The target was the peptidoglycan binding-like domain-containing protein from Bacillales incertae sedis.

Target sequence: MIRVAAMDEEKMPIDEVLREELLRHLIRTGYLPFHYGGNPEQFYRALERFHRDQGLEALYSDRQWITLKALNVLRSLPDNIRN

Starting minibinder sequence: MTMEELVRRFLRENGGGGLSPETIKALERYGKSDDPDIPERIAKRAFAEAFSKENFALAEKISKVFQEYLKSNDPERYRELAQ

Folding the sequences together gives this model.
């Protein structure tokens, strides 16, 4: 039996549209503060910390990509807007 | 600028549209406070309301009001929150 690789683990490039969605969710979940000022390093550190917190480190190898699996996990986290 | 002045400018420019009367009242009341934690708390409340309604343009404007307050009135706090 040939095992098919999980499609949600394929990497998607973070274009402008996806970056805006990720930003909204990172703020919504508390990985970024509500007054995030647009510093890209803070954005990428928040995205990395999210992966680490959720046990998704193996899926996070490059700042310019995200897997559908990681995105769906982020979408599912509860609201936790923080200072 | 004081938080009161920034809130008044924000309300003048945006007409209070997209926020509940209770949130507008809170912005006006607590913008006058000298307690350093109160401006952050009212800005967060207003942000969360706009964000929950998916009014992301309004949420961003509220975030910028608080960023401007911090930059002028608590630059150490501004630098800490930007990390």
């Amino acid at each position: 039996m040939i095992r098919v690789a999980a499609m949600d683990e394929e990497k998607m490039p973070i274009d402008e549209v996806l970056r805006e969605e990720l930003l909204r969710h990172l703020i919504r979940t508390g990985y970024l503060p509500f007054h995030y000022g647009g510093n890209p390093e803070q954005f990428y550190r928040a995205l990395e910390r999210f992966h680490r917190d959720q046990g998704l480190e193996a899926l996070y190898s490059d700042r310019q990509w995200i897997t559908l699996k990681a995105l769906n996990v982020l979408r599912s986290l509860p609201d936790n807007i923080r200072n | 600028m004081t938080m009161e002045e920034l809130v008044r400018r924000f309300l003048r420019e945006n007409g209070g549209g997209g926020l509940s009367p209770e949130t507008i009242k809170a912005l006006e009341r607590y913008g006058k406070s000298d307690d350093p934690d109160i401006p952050e708390r009212i800005a967060k409340r207003a942000f969360a309301e706009a964000f929950s309604k998916e009014n992301f343009a309004l949420a961003e404007k509220i975030s910028k009001v608080f960023q401007e307050y911090l930059k002028s009135n608590d630059p150490e706090r501004y630098r800490e929150l930007a990390q």

All structures and binding outcomes described here were computed by a model, and none was measured.

## Variant 1: Phe47→Leu

Phe47, on binder helix 3, lay against the target's Ile27, Phe34 and Ile81. After Phe47→Leu, the binder showed a large loss in predicted affinity relative to the parent sequence, meaning the best design so far. No reliable binding arrangement emerged. Leucine is also hydrophobic, but probably could not fill the space between these residues as the ring did.

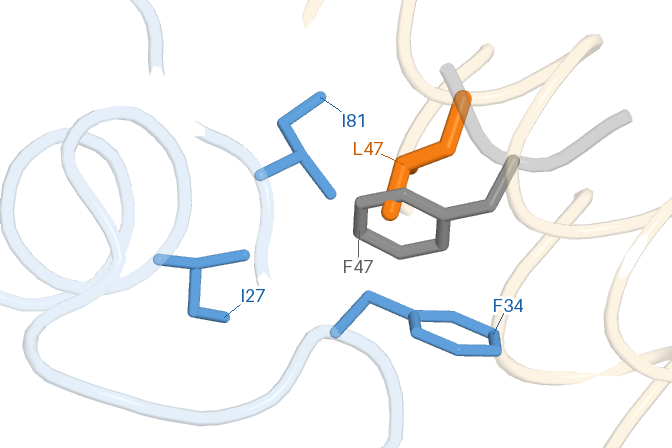
Phe47→Leu beside target Ile27, Phe34 and Ile81, with the old side chain gray, the new one orange and target residues blue. In every panel, a dashed line is a polar contact in that particular model; a bond that most other predictions lack is treated as absent in the text.

## Variant 2: Gln67→Asp

Gln67, on binder helix 4, touched target His35 and hydrogen-bonded to the backbone of His35 and Tyr36. Following Gln67→Asp, the target was predicted to be bound worse than by the parent sequence. The complex was too uncertain to assign contacts. Aspartate is shorter and lacks glutamine's hydrogen-bond donor, which may have cost those bonds.

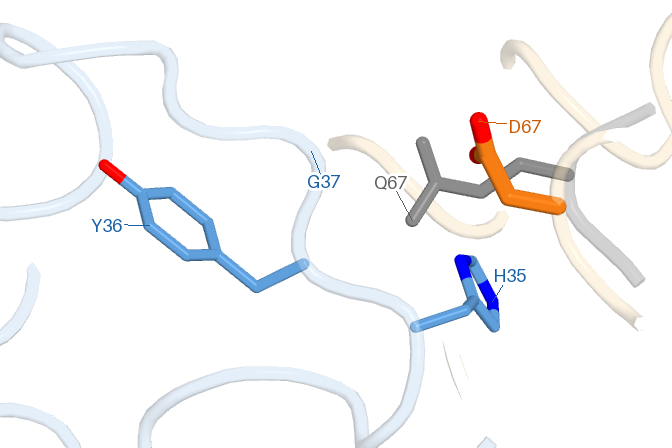
Gln67→Asp with target His35, Tyr36 and Gly37.

## Variant 3: Ser63→Leu

Ser63, also on helix 4, hydrogen-bonded to the backbone of target Phe34. When Ser63→Leu was made, predicted binding went down sharply, and the model could not settle the binder on the target. Leucine has no hydroxyl, and its bulk probably crowded a close approach to the target backbone.

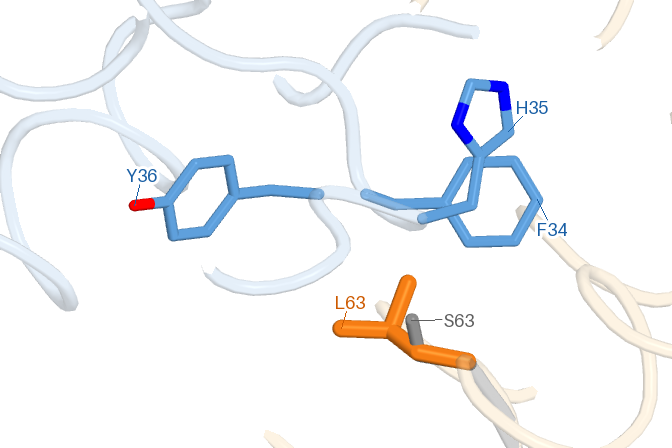
Ser63→Leu laid onto the parent's pose, with target Phe34, His35 and Tyr36.

## Variant 4: Phe66→Asn

Phe66, on binder helix 4, rested against target Phe34 and His35. Swapped into the parent sequence, Phe66→Asn severely impaired predicted binding and left the binder's placement uncertain. A polar amide was probably a poor partner for the faces of these two rings.

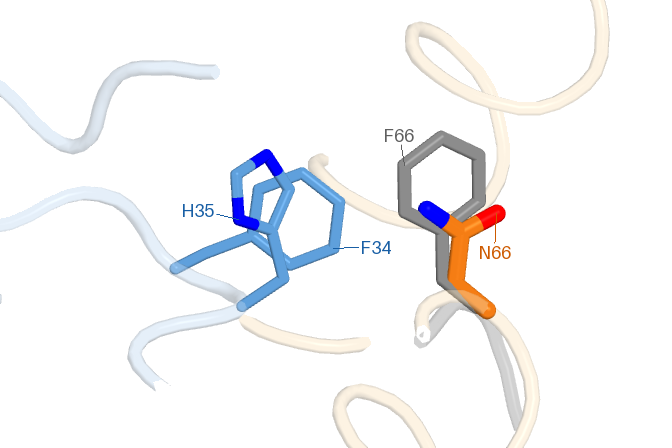
Phe66→Asn laid onto the parent's pose, with target Phe34 and His35.

## Variant 5: Phe66→Val

Phe66→Val replaced the same ring, next to target Phe34 and His35, with a small branched side chain. The computed verdict was strongly stabilizing for binding, and this variant became the parent sequence.

Val66 kept both contacts. On binder helix 5, new hydrogen bonds ran from the Glu80 backbone to target Asn39, and from the Leu81 backbone to the backbone of target Gly37 and Gly38. Taken with asparagine, this suggested that position 66 needed nonpolar character rather than a ring, and that less bulk may have let helix 5 settle against the target loop.

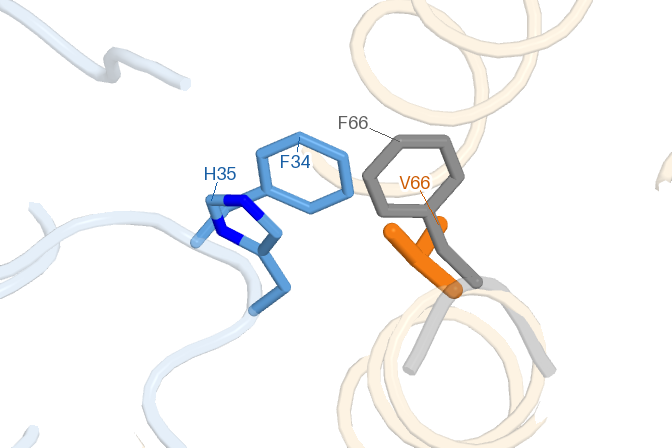
Phe66→Val with target Phe34 and His35.

## Variant 6: Ser63→Ile/Leu81→Tyr

Binder Ser63 bonded to the backbone of target Phe34, while binder Leu81 touched target His35 and paired its backbone with Gly37, Gly38 and Asn39. For Ser63→Ile/Leu81→Tyr, the predicted result was a large loss of binding relative to the parent sequence, with no dependable structure. Losing the serine could have been enough, as with Ser63→Leu, but the two substitutions were not separated.

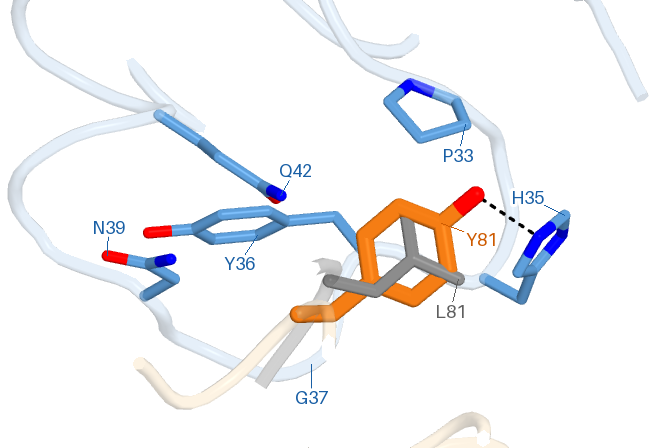
Leu81→Tyr with target Pro33, His35, Tyr36, Gly37, Asn39 and Gln42.

## Variant 7: Glu40→Leu/Gln67→Asn

Glu40, on binder helix 3, touched target Phe34 and hydrogen-bonded to Asn83. Binder Gln67 touched target His35 and Gly37 and bonded to the Tyr36 backbone. After Glu40→Leu/Gln67→Asn, the binder showed far lower predicted affinity than the parent sequence.

Leu40 only grazed Phe34, and Asn67 bonded to the His35 backbone instead. Helix 5 lost bonds to target Gly37 and Asn39, and binder Phe51 parted from target Ile81. Lost polarity at 40, shorter reach at 67, or both may have been responsible.

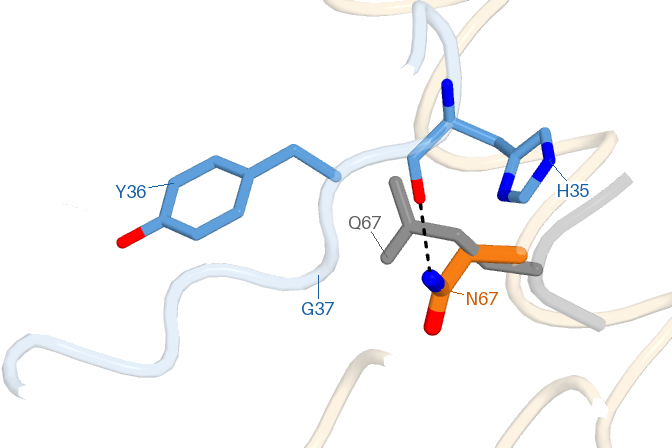
Gln67→Asn with target His35, Tyr36 and Gly37.

## Variant 8: Glu80→Arg

Binder Glu80 bonded to target Asn39 through its own backbone. Following the charge reversal Glu80→Arg, the target was expected to be bound less well than by the parent sequence. Arg80 found no lasting partner, binder Leu81 lost its bonds to target Gly38 and Asn39, and binder Ala82 left target Gly37. The end of helix 5 appeared to have loosened.

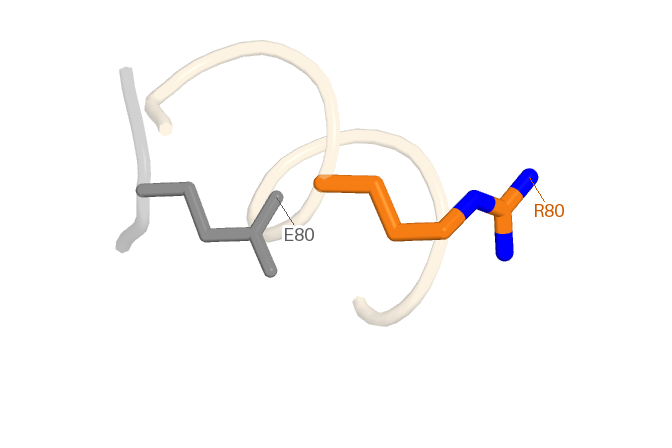
Glu80→Arg with the parent binder laid onto the new pose and no target residue near enough to draw.

## Variant 9: Phe47→Leu

Phe47→Leu came up again, now alongside Val66, with the original ring still meeting target Ile27, Phe34 and Ile81. When it was made, modelled binding fell steeply and no trustworthy complex resulted. The added helix 5 contacts apparently could not compensate for the missing ring.

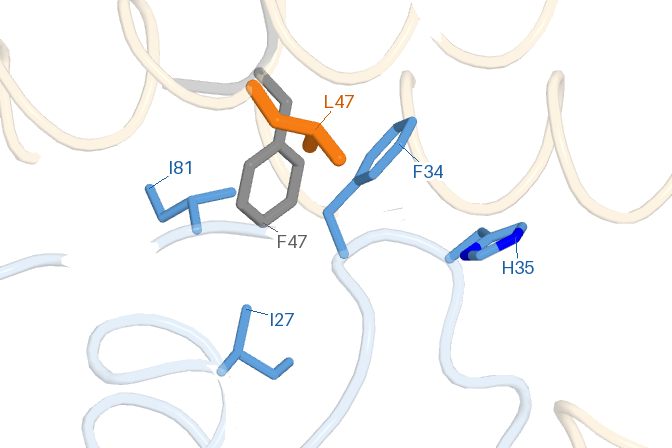
Phe47→Leu laid onto the parent's pose, with target Ile27, Phe34, His35 and Ile81.

## Variant 10: Phe47→Leu/Arg77→Tyr

Binder Phe47 occupied that same hydrophobic patch, while Arg77 on helix 5 only brushed target His35. Introduced into the parent sequence, Phe47→Leu/Arg77→Tyr greatly weakened predicted binding. The new contacts could not be established. Leu47 alone had already caused a large loss, and Tyr77 did not rescue it.

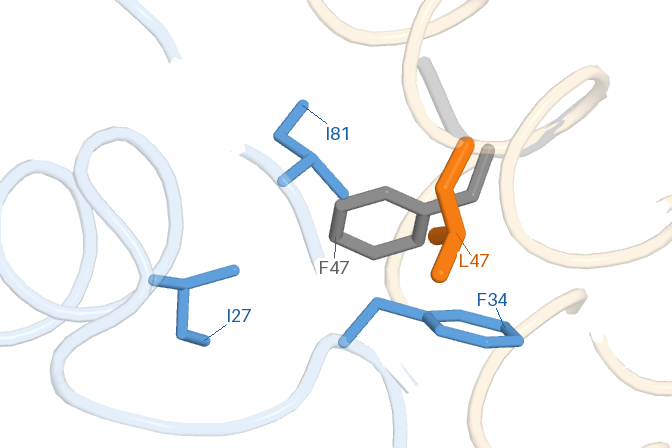
Phe47→Leu from the double variant, laid onto the parent's pose beside target Ile27, Phe34 and Ile81.

## Variant 11: Arg77→Glu/Glu80→Arg

Arg77→Glu/Glu80→Arg exchanged two charges on binder helix 5, where Arg77 skimmed target His35 and the Glu80 backbone bonded to target Asn39. The result was a gain in predicted binding over the parent sequence, and both substitutions were carried forward with Val66.

Arg80 kept the backbone bond and added a hydrogen bond to target Gln42, while binder Leu81 shifted from target His35 to Pro33. Glu77 had no persistent target contact, yet it mattered, since Glu80→Arg alone had lowered predicted binding. Positions 77 and 80 lie about a helical turn apart, so two arginines may have repelled each other, whereas glutamate could have steadied Arg80. Arg77→Glu was not tried alone.

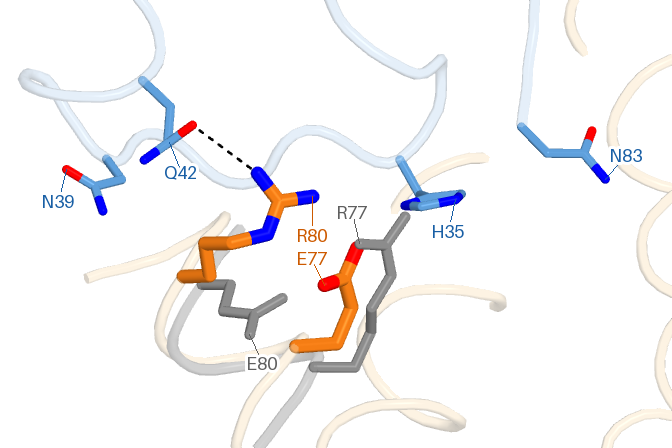
Arg77→Glu/Glu80→Arg with target His35, Asn39, Gln42 and Asn83.

## Variant 12: Phe47→Arg

In the new parent sequence, Phe47 still sat against target Ile27, Phe34 and Ile81. Binding was computed for Phe47→Arg, and the result was a large loss, without a well-defined complex. Burying a charge among nonpolar side chains was probably too costly.

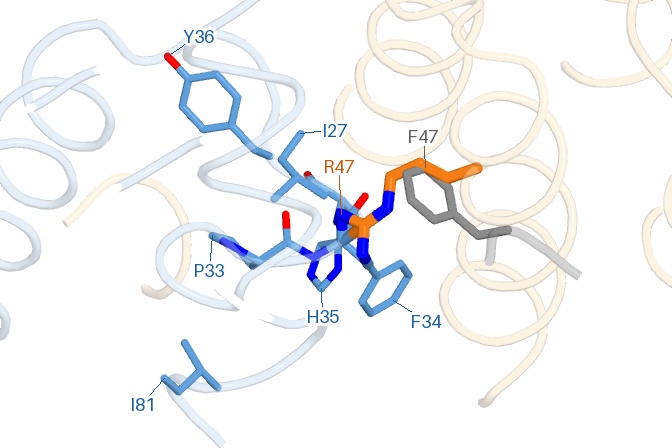
Phe47→Arg with target Ile27, Pro33, Phe34, His35, Tyr36 and Ile81.

## Variant 13: Phe51→Leu

Phe51, on binder helix 3, leaned on target Arg24, Arg28 and Ile81. After Phe51→Leu, the binder showed much less predicted affinity than the parent sequence and could not be placed reliably. An aromatic face can attract arginine's positive group, so leucine may have sacrificed that interaction as well as contact area.

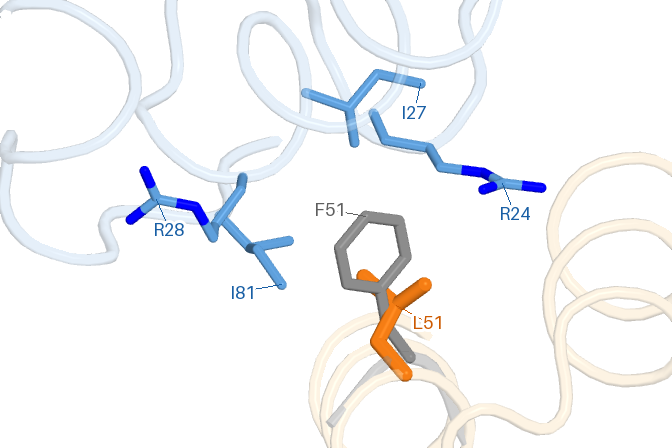
Phe51→Leu laid onto the parent's pose, with target Arg24, Ile27, Arg28 and Ile81.

## Variant 14: Phe56→His

Phe56, on binder helix 4, lay against target Arg24. Following Phe56→His, the target was predicted to be bound far worse than by the parent sequence. His56 still touched Arg24, but helix 5 lost contacts with target Pro33, Gly37 and Gln42. A smaller, more polar ring may have suited arginine less, though the local contacts did not explain the distant losses.

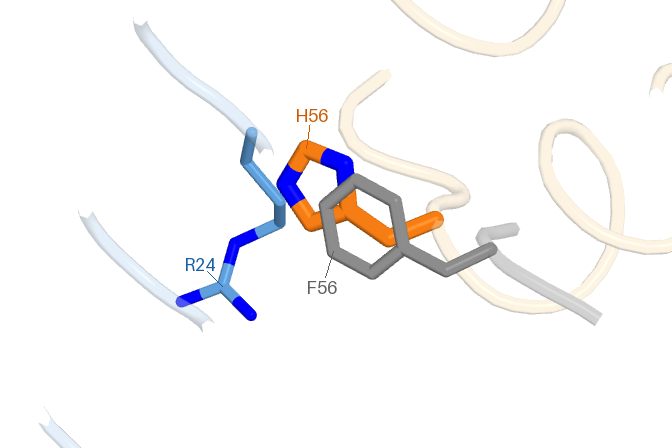
Phe56→His with target Arg24.

## Variant 15: Ala82→Tyr

Ala82, near the end of binder helix 5, sat against target Gly37. When Ala82→Tyr was made, predicted binding dropped heavily.

Tyr82 touched target His35, Tyr36 and Gly37 and hydrogen-bonded to His35. However, binder Arg80 lost its bonds to target Asn39 and Gln42, and binder Leu81 moved from Pro33 back to His35. The large ring seemed to have gained its contacts by displacing more useful ones.

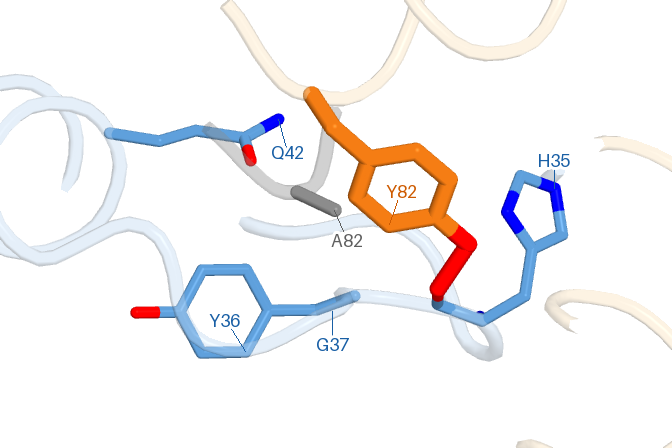
Ala82→Tyr with the parent binder laid onto the new pose, beside target His35, Tyr36, Gly37 and Gln42.

## Variant 16: Lys44→Gln/Ala82→Leu

Lys44, on binder helix 3, ran along target Phe34, Ile81 and Arg82, and binder Ala82 touched target Gly37. Swapped into the parent sequence, Lys44→Gln/Ala82→Leu badly impaired modelled binding.

Gln44 still touched Phe34 and Arg82 and now bonded to the Ile81 backbone. Leu82 only grazed target Gly37 and Asn39, and its neighbors lost contacts with target Pro33, Gly37 and Gln42. The resemblance to Ala82→Tyr suggested trouble from bulk at 82, although Gln44 could have contributed.

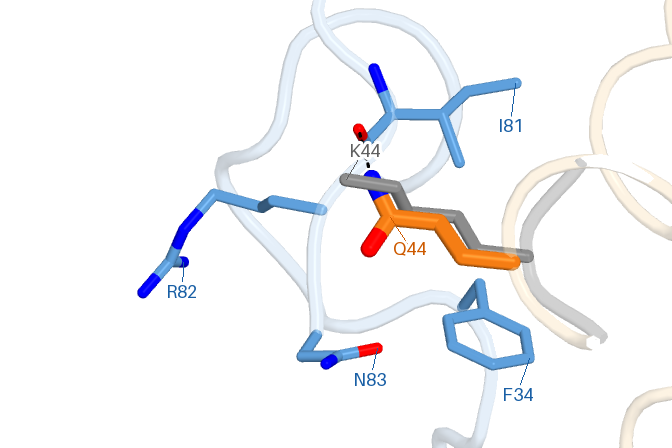
Lys44→Gln with target Phe34, Ile81, Arg82 and Asn83.

## Variant 17: Phe47→Val

Phe47→Val shortened the binder side chain facing target Ile27, Phe34 and Ile81. The predicted verdict was strongly destabilizing for binding, and the binder's position was unresolved. Like leucine, valine probably left the patch underfilled, so the exchange that helped at position 66 did not transfer here.

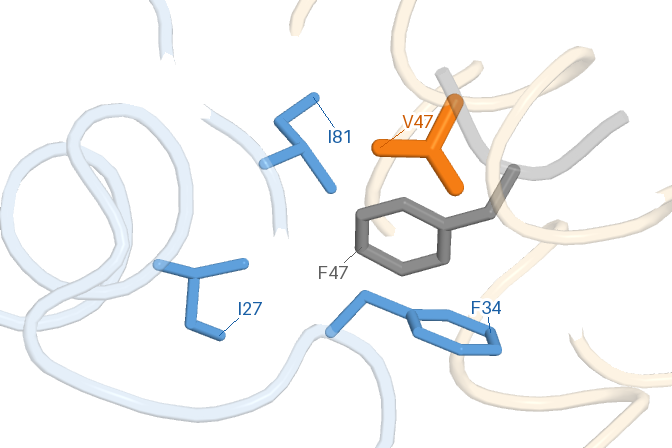
Phe47→Val with target Ile27, Phe34 and Ile81.

## Variant 18: Lys44→Leu/Arg80→Gln

Binder Lys44 contacted target Phe34, Ile81 and Arg82, while binder Arg80 bonded to target Asn39 and Gln42. For Lys44→Leu/Arg80→Gln, the computed result was a large loss of binding relative to the parent sequence. The binder sat differently, and neither new residue held a consistent contact. Both were shorter and uncharged, and either might have caused the shift.

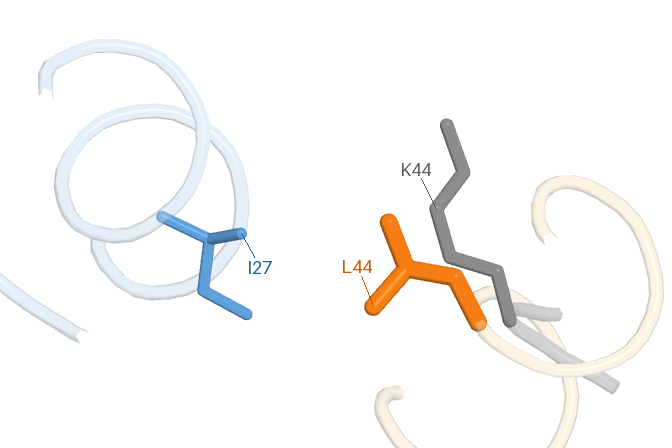
Lys44→Leu with the parent binder laid onto the new pose, beside target Ile27.

## Variant 19: Leu81→Glu

Binder Leu81 rested on target Pro33 and paired its backbone with Gly37, Gly38 and Asn39. After Leu81→Glu, the binder showed a loss in predicted affinity relative to the parent sequence. Glu81 kept only the bonds to Gly38 and Asn39, while binder Arg80 and Ala82 lost target Gln42 and Gly37, respectively. Nonpolar contact with proline had probably helped align this segment.

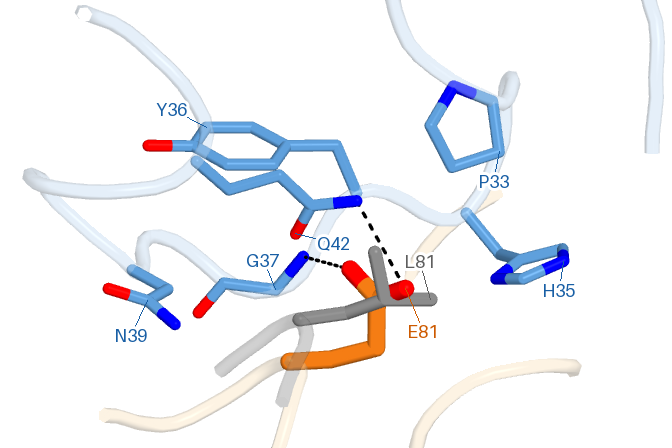
Leu81→Glu with target Pro33, His35, Tyr36, Gly37, Asn39 and Gln42.

## The resulting design and the target's preferences

The best design was variant 11, carrying Phe66→Val/Arg77→Glu/Glu80→Arg. Its interface was modelled with confidence, and its predicted binding was far better than that of the starting design.

Final sequence: MTMEELVRRFLRENGGGGLSPETIKALERYGKSDDPDIPERIAKRAFAEAFSKENFALAEKISKVVQEYLKSNDPEEYRRLAQ

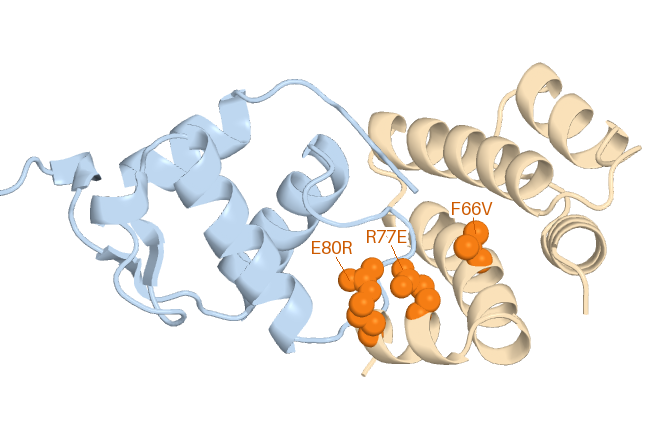
The whole final complex, with the target pale blue, the binder pale orange and side chains that differ from the start as orange spheres.

The predictions favored phenylalanine at three binder positions: 47 against target Ile27, Phe34 and Ile81; 51 against Arg24, Arg28 and Ile81; and 56 against Arg24. Along the target loop from Phe34 to Tyr36, they favored a compact nonpolar Val66, with a small Ser63 and a longer Gln67 hydrogen-bonding to the target backbone. Binder Glu40 and Lys44 also flanked target Phe34 and seemed worth keeping, though each was changed only in a pair.

On helix 5, the predictions favored backbone pairing with target Gly37 to Asn39, supported by a nonpolar Leu81 on target Pro33, a small Ala82, and an Arg80 that reached target Gln42 when accompanied by Glu77. They disfavored aliphatic or charged replacements at 47, leucine at 51, histidine at 56, bulk at 63 or 82, a polar residue at 66, a shorter one at 67, a negative charge at 81, and arginines at both 77 and 80.